# Shaping a minibinder against a bacterial DNA repair protein

A tryptophan on one of the target's helices gives this site its character. A tyrosine, an alanine and a valine form a largely nonpolar surface around it, and beyond them runs a stretch of acidic residues with an arginine nearby. The target is a bacterial DNA repair protein, or possibly one domain of it, and the binder is a helical miniprotein of 93 residues. All structures and binding effects here are computed, and none has been measured.

Target sequence: MRLIATAIIAMLVLTGCQSAYYAAWEKVGVEKRDILVDRVENAKESQEDAQEEFSSALEAFSAVVAFEGGELEDVYNKLNSEYENSLSAANDVTDRIDKVESVAEALFDEWEDELDKYQNASLKRESTAKLRDTERRYSALIKTMRKAESRMAPVLSAFQDNVLYLKHNLNASAIGALQGELSTIQNDVDQLIEQMNSAIAESDAFIAAMSN

Starting binder sequence: GGGSGDDEELEELREELREIIRELWILYKQAKELGIKAKQADELGDLLSQLVMLAAAPEINAEEFAKVAEKFMALYEKYVAKAKARKARKAAQ

Predicted complex (target, then binder):
Amino acid sequence: MRLIATAIIAMLVLTGCQSAYYAAWEKVGVEKRDILVDRVENAKESQEDAQEEFSSALEAFSAVVAFEGGELEDVYNKLNSEYENSLSAANDVTDRIDKVESVAEALFDEWEDELDKYQNASLKRESTAKLRDTERRYSALIKTMRKAESRMAPVLSAFQDNVLYLKHNLNASAIGALQGELSTIQNDVDQLIEQMNSAIAESDAFIAAMSN
Amino acid sequence: GGGSGDDEELEELREELREIIRELWILYKQAKELGIKAKQADELGDLLSQLVMLAAAPEINAEEFAKVAEKFMALYEKYVAKAKARKARKAAQ
Repeated sequence: MRLIATAIIAMLVLTGCQSAYYAAWEKVGVEKRDILVDRVENAKESQEDAQEEFSSALEAFSAVVAFEGGELEDVYNKLNSEYENSLSAANDVTDRIDKVESVAEALFDEWEDELDKYQNASLKRESTAKLRDTERRYSALIKTMRKAESRMAPVLSAFQDNVLYLKHNLNASAIGALQGELSTIQNDVDQLIEQMNSAIAESDAFIAAMSN
Repeated sequence: GGGSGDDEELEELREELREIIRELWILYKQAKELGIKAKQADELGDLLSQLVMLAAAPEINAEEFAKVAEKFMALYEKYVAKAKARKARKAAQ
């Protein structure tokens, strides 16, 4: 009973902290709309960074096809480093999308509540239309970003499996196994990058629309 | 001498802190335009959030505010210098 009550109280405190956080920023003159744009910019940047890391990892994995001798431990270290960099970039993408969603929900909730305060029916109608248009643009954006995000896990799993196998099998057999996986890995990375391009484009469109 | 108006003095201090935060927000956005790395932008943004909450606190810890603001400026200068150096190297290719 105390554990359930403690969890409920913690959730209420966290919600109140978020509201106080946005209110404090508003006192500075930075509105939820401004924070939303900033967070979409940050999410876009994290996807651009992730594209670079996944491309670098693919390049490293692809170089195994041309492996003509050398230290197998060097191959493992390079691939493991690229995997770790890709994982870090993926986590950043998830974090930044979560932050976009959080402020967008707070903005739309506040905007919806404020519609009831209008005395002027014409202005209320215009603001309602603007809210619905913004919600539609946001829905397209978040859907596209989450779709790209969802494509990262299969790629990361494939990277990890091959790195772990090589880690414990520093021999020609492990290199051969990795070479057998390269076409699948390349296809998955290519699809991921294409989805990320879509999310980056939607981010640019959303940012431009919020400026108007 | 002015015992009356302590609430007014506190609100004046808060507004001064808010003005500082506004200037740092501008610098933060400029740093991002100059191409600082994502992790560096996160770090600057976190410091800004700390400053915002310090200015909103029931009691103002001016010493802590100054410490965080100084850290923001030090990191800002460092990260912008690195971003400009990266641009200079790319332009020389």

Each design makes one or two substitutions in the baseline, which is the best binder so far and initially the starting sequence. Substitutions always refer to the binder.

## Around the target's Val28 and Trp25

The first design is R22Q/L48V. Arg22, on the binder's first helix, lies against target Val28 and hydrogen-bonds to the backbone of Lys27 and Val28. Leu48, on the second helix, rests on target Trp25. The pair is predicted to impair binding. Gln22 keeps the Val28 contacts but loses the bond to Lys27, Val48 still touches the tryptophan, and binder Arg18 now sits near the like charge of target Lys27. Shorter side chains may fit less well, though either substitution could be responsible.

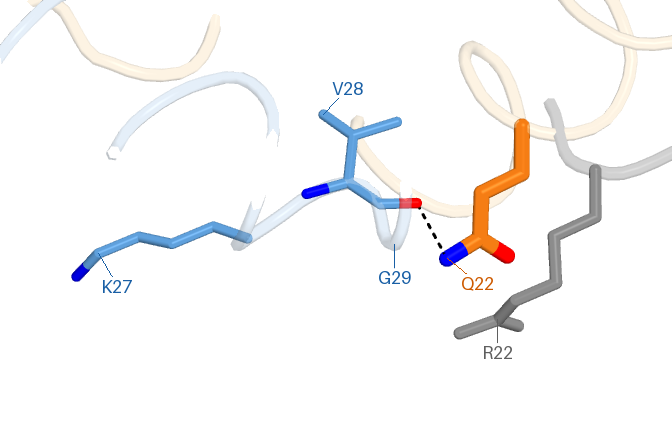
R22Q beside target Lys27, Val28 and Gly29, with the old side chain in gray, the new one in orange and target residues in blue. These views use one predicted model apiece and draw its polar contacts as dashes; some don't hold up in repeat predictions, and the text doesn't count them.

A38E/V52E places two carboxylates on the second helix. Binder Ala38 hydrogen-bonds through its backbone to target Arg96, while Val52 nestles against target Ala24 and Trp25. This design is predicted to diminish binding sharply. No reliable bound arrangement emerges, so there are no new contacts to inspect. Burying a charge where valine meets a nonpolar surface is one plausible cost.

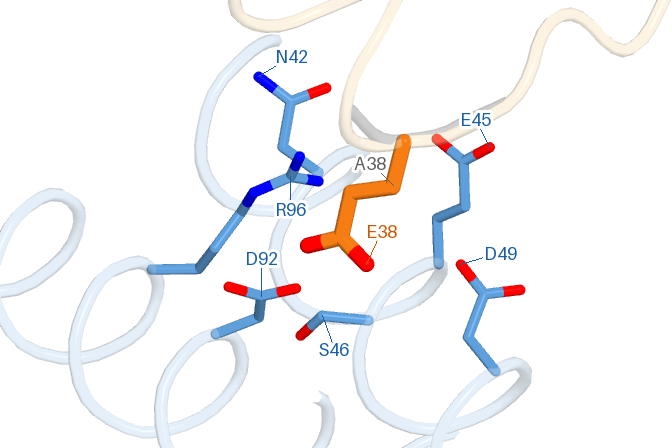
A38E, laid onto the baseline's pose, near target Asn42, Glu45, Ser46, Asp49, Asp92 and Arg96.

S49W replaces a small second-helix residue that touches target Tyr21 and hydrogen-bonds to it. The substitution is predicted to be harmless but no help, and the baseline stays. The new tryptophan spreads across target Tyr21, Ala24 and Trp25, but the hydrogen bond disappears and binder Met53 leaves Tyr21. The gains and losses may simply cancel.

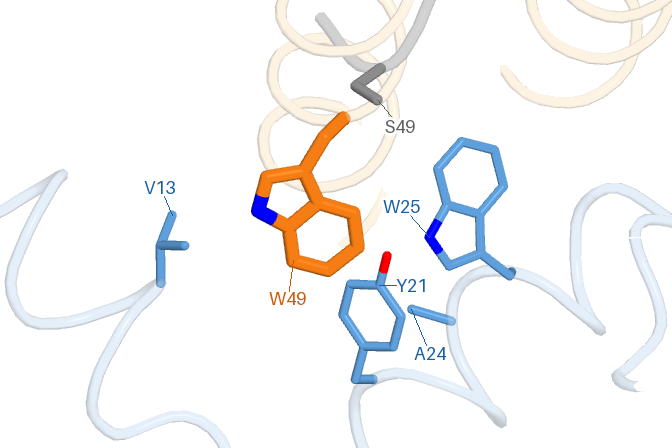
S49W with target Val13, Tyr21, Ala24 and Trp25.

## The acidic stretch and the Lys27 edge

In K29E/L48Y, the binder's first helix gives up a lysine that forms salt bridges with target Asp38 and Glu41, and the leucine on target Trp25 becomes tyrosine. The design underperforms badly in silico. Its placement on the target is too uncertain to interpret. Glutamate would probably repel the acids that lysine attracts, and the bulkier tyrosine may also crowd the interface.

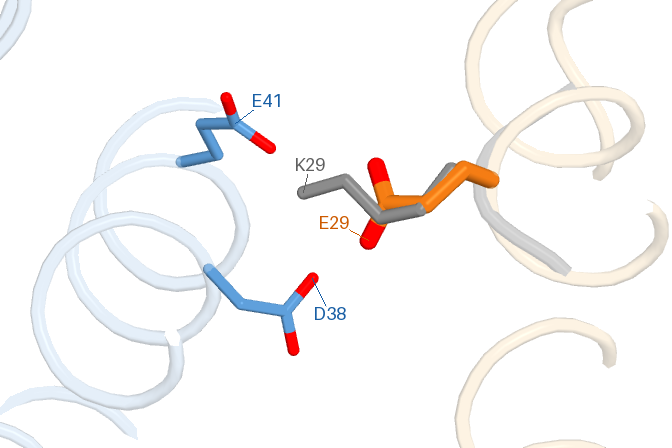
K29E, laid onto the baseline's pose, facing target Asp38 and Glu41.

R18L alters a first-helix arginine that leans on target Lys27 and Val28. On its own, it is predicted to be very harmful. Yet Leu18 retains both contacts and adds target Ala24. Elsewhere, binder Ile21 reaches target Trp25, Ala38 reaches target Glu45, and Val52 shifts from target Ala24 to Tyr21. These contacts do not explain the loss. Position 18 may need a polar tip that water can solvate.

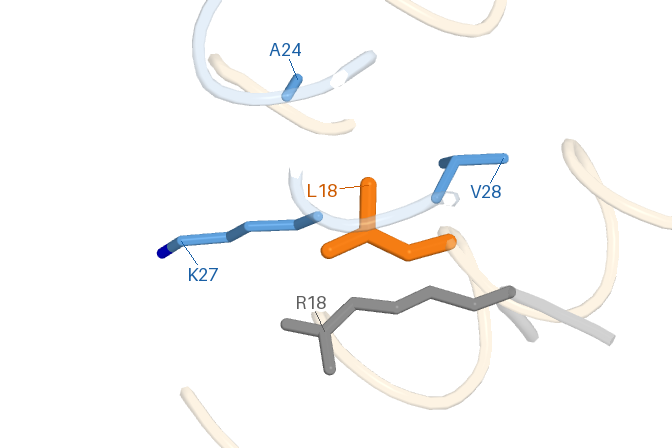
R18L against target Ala24, Lys27 and Val28.

R18L/V52G repeats that change beside target Lys27 and Val28, and also removes the side chain that meets target Ala24 and Trp25. Predicted binding again falls far below the baseline, this time with no dependable model of the complex. Glycine could leave a cavity and loosen the helix, but R18L is so costly alone that the glycine's share is hard to judge.

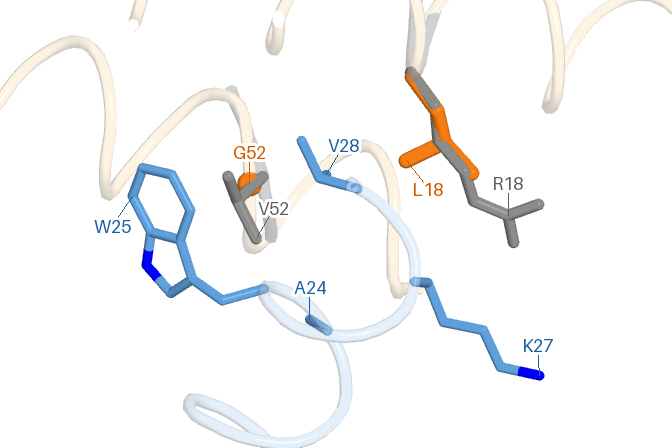
R18L/V52G, laid onto the baseline's pose, with target Ala24, Trp25, Lys27 and Val28.

R22W/V52A enlarges the residue that bonds to the target backbone at Lys27 and Val28, and trims the valine on target Ala24 and Trp25. Together they are predicted to diminish binding. Trp22 lies along target Val28, Gly29 and Val30 without the backbone bonds. Ala52 touches only target Trp25, which binder Ile21 now also reaches. Lost hydrogen bonds, thinner packing or both may outweigh the new aromatic surface.

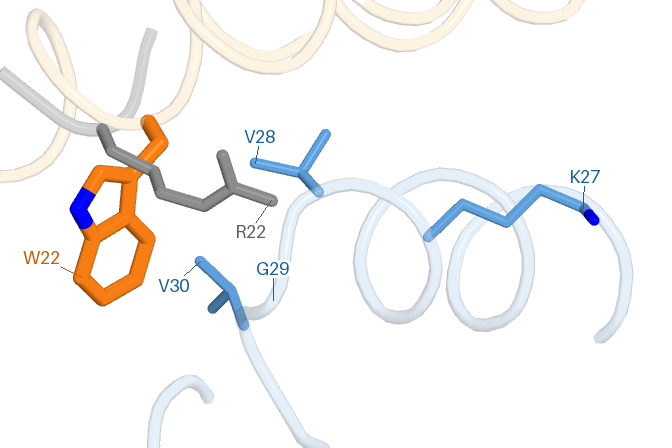
R22W alongside target Lys27, Val28, Gly29 and Val30.

## From the target's Tyr21 across to Arg96

Binder Met53 sits on the second helix against target Tyr21, and the next design is M53Y. It underperforms the baseline in silico. The tyrosine keeps that contact and adds target Val13, so the contacts offer no clear cause. A rigid ring may adapt to this surface less readily than flexible methionine.

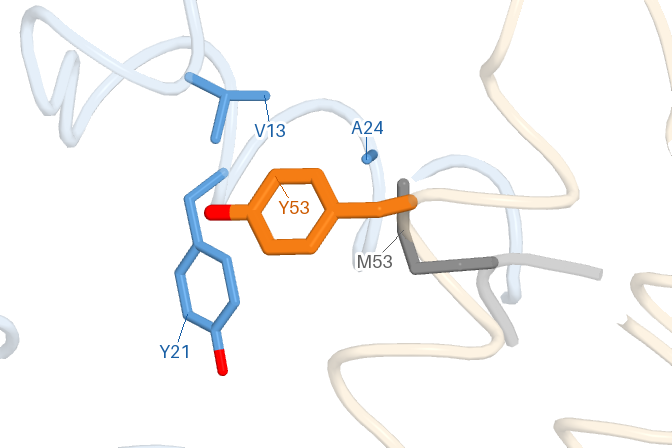
M53Y near target Val13, Tyr21 and Ala24.

A38E now appears alone, replacing the alanine whose backbone bonds to target Arg96. It is predicted to impair binding. Glu38 touches target Ser46 and forms a salt bridge with Arg96, but it also approaches target Asp49 and Asp92, and their repulsion probably outweighs the attraction. The loss is milder than with A38E/V52E, which suggests that V52E adds harm of its own.

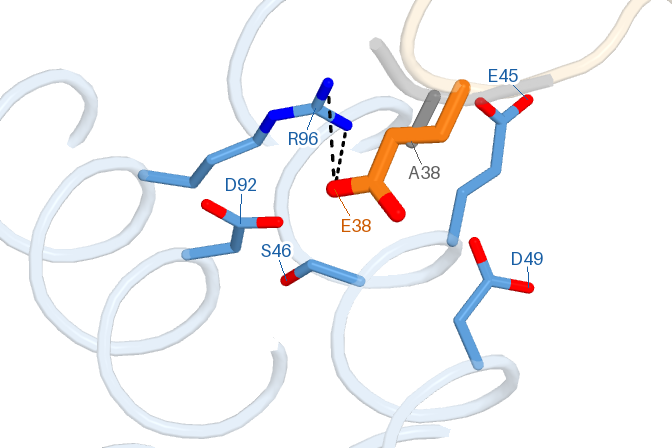
A38E among target Glu45, Ser46, Asp49, Asp92 and Arg96.

R18I/I36L changes the arginine on target Lys27 and Val28, along with a binder loop residue that only grazes target Glu45. The combination is predicted to be strongly harmful. Ile18 contacts Val28 alone, while Leu36 remains as peripheral as its predecessor. Given the result for R18L, a nonpolar residue at position 18 is the likelier cause.

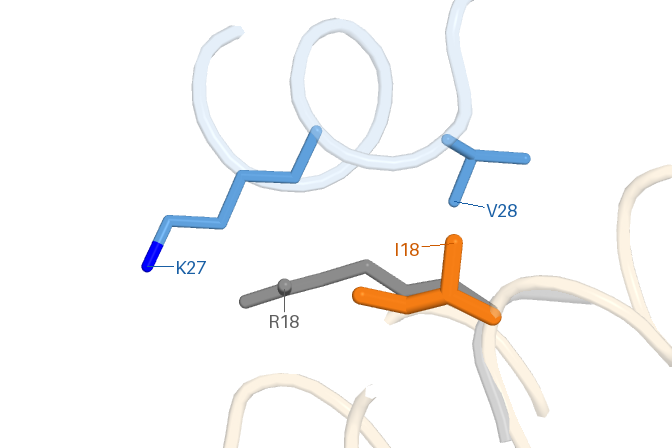
R18I next to target Lys27 and Val28.

A38S/K39R modifies neighbors on the second helix, where the Ala38 backbone bonds to target Arg96 and Lys39 pairs with target Asp92. Predicted binding is essentially unchanged, and neither substitution is kept. Ser38 rests on target Glu45, and Arg39 only brushes Asp92. Both original polar links are gone, so they may contribute little or be offset by the new contact.

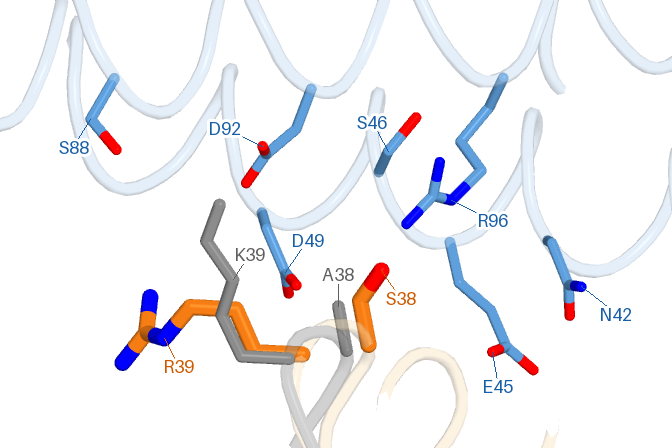
A38S/K39R with target Asn42, Glu45, Ser46, Asp49, Ser88, Asp92 and Arg96.

## The charged and aromatic surfaces

K29W/S49L replaces the lysine paired with target Asp38 and Glu41 and the serine bonded to target Tyr21. This design is predicted to impair binding severely. Trp29 covers target Val37, Asp38 and Glu41 without balancing the acids' charge, and binder Lys32 loses its own salt bridge to Glu41. Leu49 touches Tyr21 with no hydrogen bond, and binder Met53 slips off that ring. Since S49W gives up the same bond at little cost, the broken salt bridges are the stronger suspect.

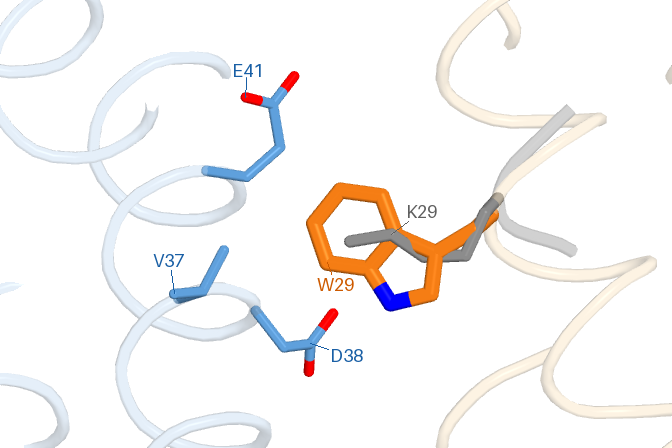
K29W over target Val37, Asp38 and Glu41.

R18V/S49F puts valine in place of the arginine on target Lys27 and Val28, and phenylalanine in place of the serine on target Tyr21. In silico, it underperforms by a wide margin. Val18 reaches only Val28, and binder Arg22 loses its Lys27 bond and its packing against Val28, which binder Val52 now touches. Phe49 spans target Tyr21, Ala24 and Trp25 as Met53 withdraws from Tyr21. That resembles the harmless S49W, so suspicion falls mainly on position 18.

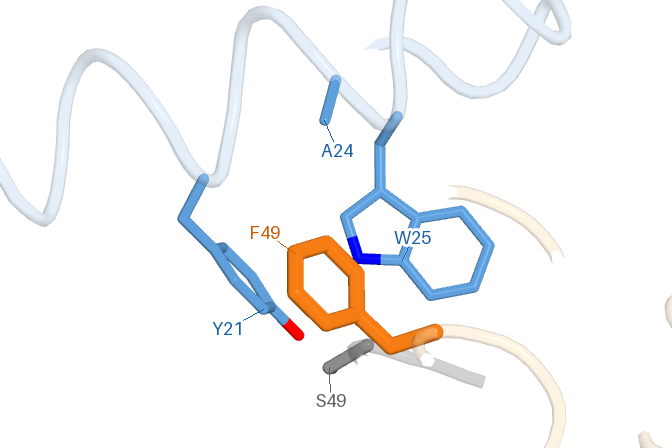
S49F against target Tyr21, Ala24 and Trp25.

A38H brings an imidazole ring to the position whose backbone bonds to target Arg96. The substitution is predicted to be neutral and is not retained. His38 meets target Glu45 and Asp49 and hydrogen-bonds to the latter, while the Arg96 bond is lost. One polar interaction appears to stand in for another.

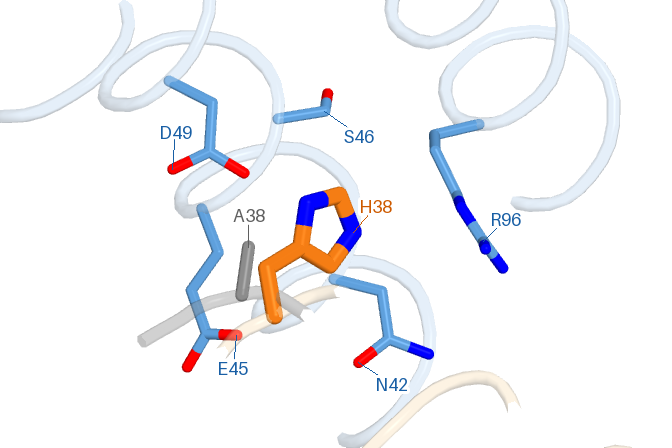
A38H among target Asn42, Glu45, Ser46, Asp49 and Arg96.

R18Q/S49D exchanges the arginine on target Lys27 and Val28 for glutamine, and the serine bonded to target Tyr21 for aspartate. The pair is predicted to improve binding and becomes the baseline. Gln18 keeps both contacts, and binder Asp49 hydrogen-bonds to target Tyr21 and Trp25. Binder Ile21 also reaches that tryptophan, although Arg22 loses its bond to target Lys27.

A carboxylate can accept hydrogen bonds from both a tyrosine hydroxyl and an indole NH, which may suit this spot. Glutamine stays polar, unlike leucine, isoleucine and valine, while removing a positive charge beside the target's lysine. Neither substitution is tested alone, so the credit cannot be divided.

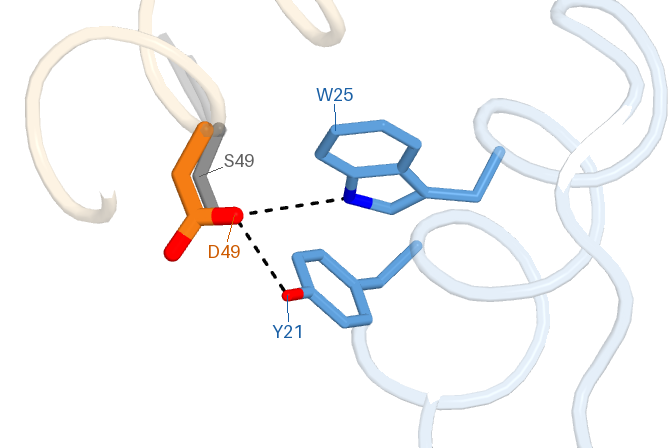
S49D with target Tyr21 and Trp25.

A38L, made on this new baseline, replaces the alanine that bonds through its backbone to target Arg96. It is predicted to boost binding further and is carried forward. Leu38 fits against target Asn42, Glu45, Ser46 and Arg96, with the backbone bond absent. Even charged residues offer nonpolar carbon along their side chains. Leucine probably uses that surface more fully than serine or histidine, without the repulsion that glutamate meets.

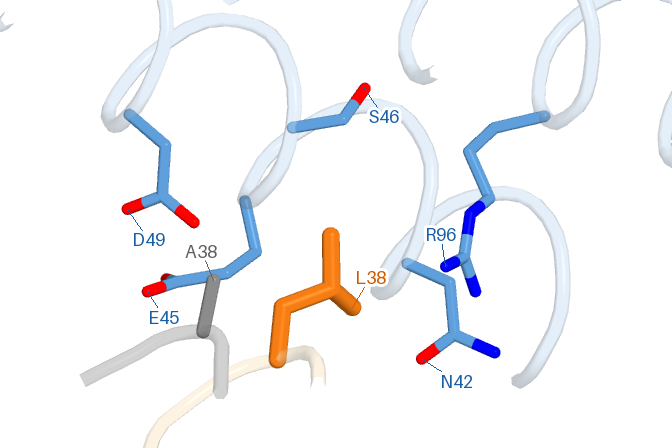
A38L among target Asn42, Glu45, Ser46, Asp49 and Arg96.

## What the target wants from a binder

The best design overall carries R18Q/A38L/S49D. It far outperforms the starting binder in silico, and its interface is modelled with confidence.

Final binder sequence: GGGSGDDEELEELREELQEIIRELWILYKQAKELGIKLKQADELGDLLDQLVMLAAAPEINAEEFAKVAEKFMALYEKYVAKAKARKARKAAQ

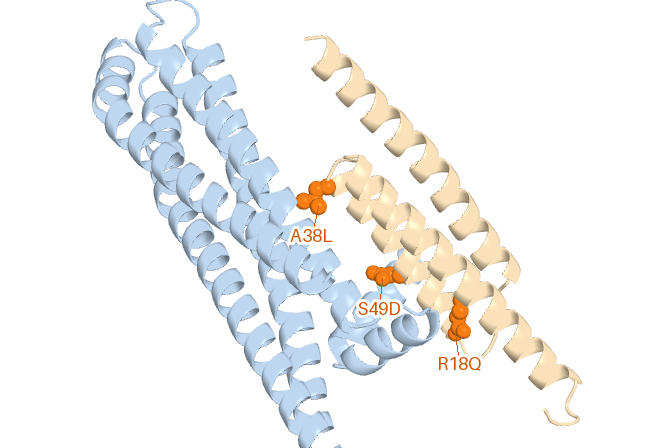
The whole final complex, with the target in pale blue, the binder in pale orange and side chains that differ from the start as orange spheres.

The predictions favor nonpolar cover for target Trp25, supplied by binder Ile21, Trp25, Leu48 and Val52, with aspartate at binder position 49 bonding to target Tyr21 and Trp25. They prefer methionine to tyrosine at binder position 53, which in the final model rests on target Ile8 and Leu12. Nearby, binder Gln50 touches target Ala5 and Glu43 pairs with target Arg2, though neither position is varied.

Along the acidic stretch, the models favor keeping binder Lys29 and Lys32 opposite target Asp38 and Glu41, with binder Tyr28 bonding to that aspartate. Leucine is the best residue tried at binder position 38, while binder Asp42 supplies the salt bridge to target Arg96. Beside target Lys27 and Val28, they favor a polar residue such as glutamine at binder position 18.

The predictions argue against branched nonpolar residues at binder position 18 and glutamate at position 38. Less certainly, because the evidence comes from paired substitutions, they disfavor replacing binder Arg22, Lys29 or Leu48, and shrinking or charging Val52. Across this site, touching more of the target does not by itself improve predicted binding, and the chemistry of each side chain has to suit its neighbors.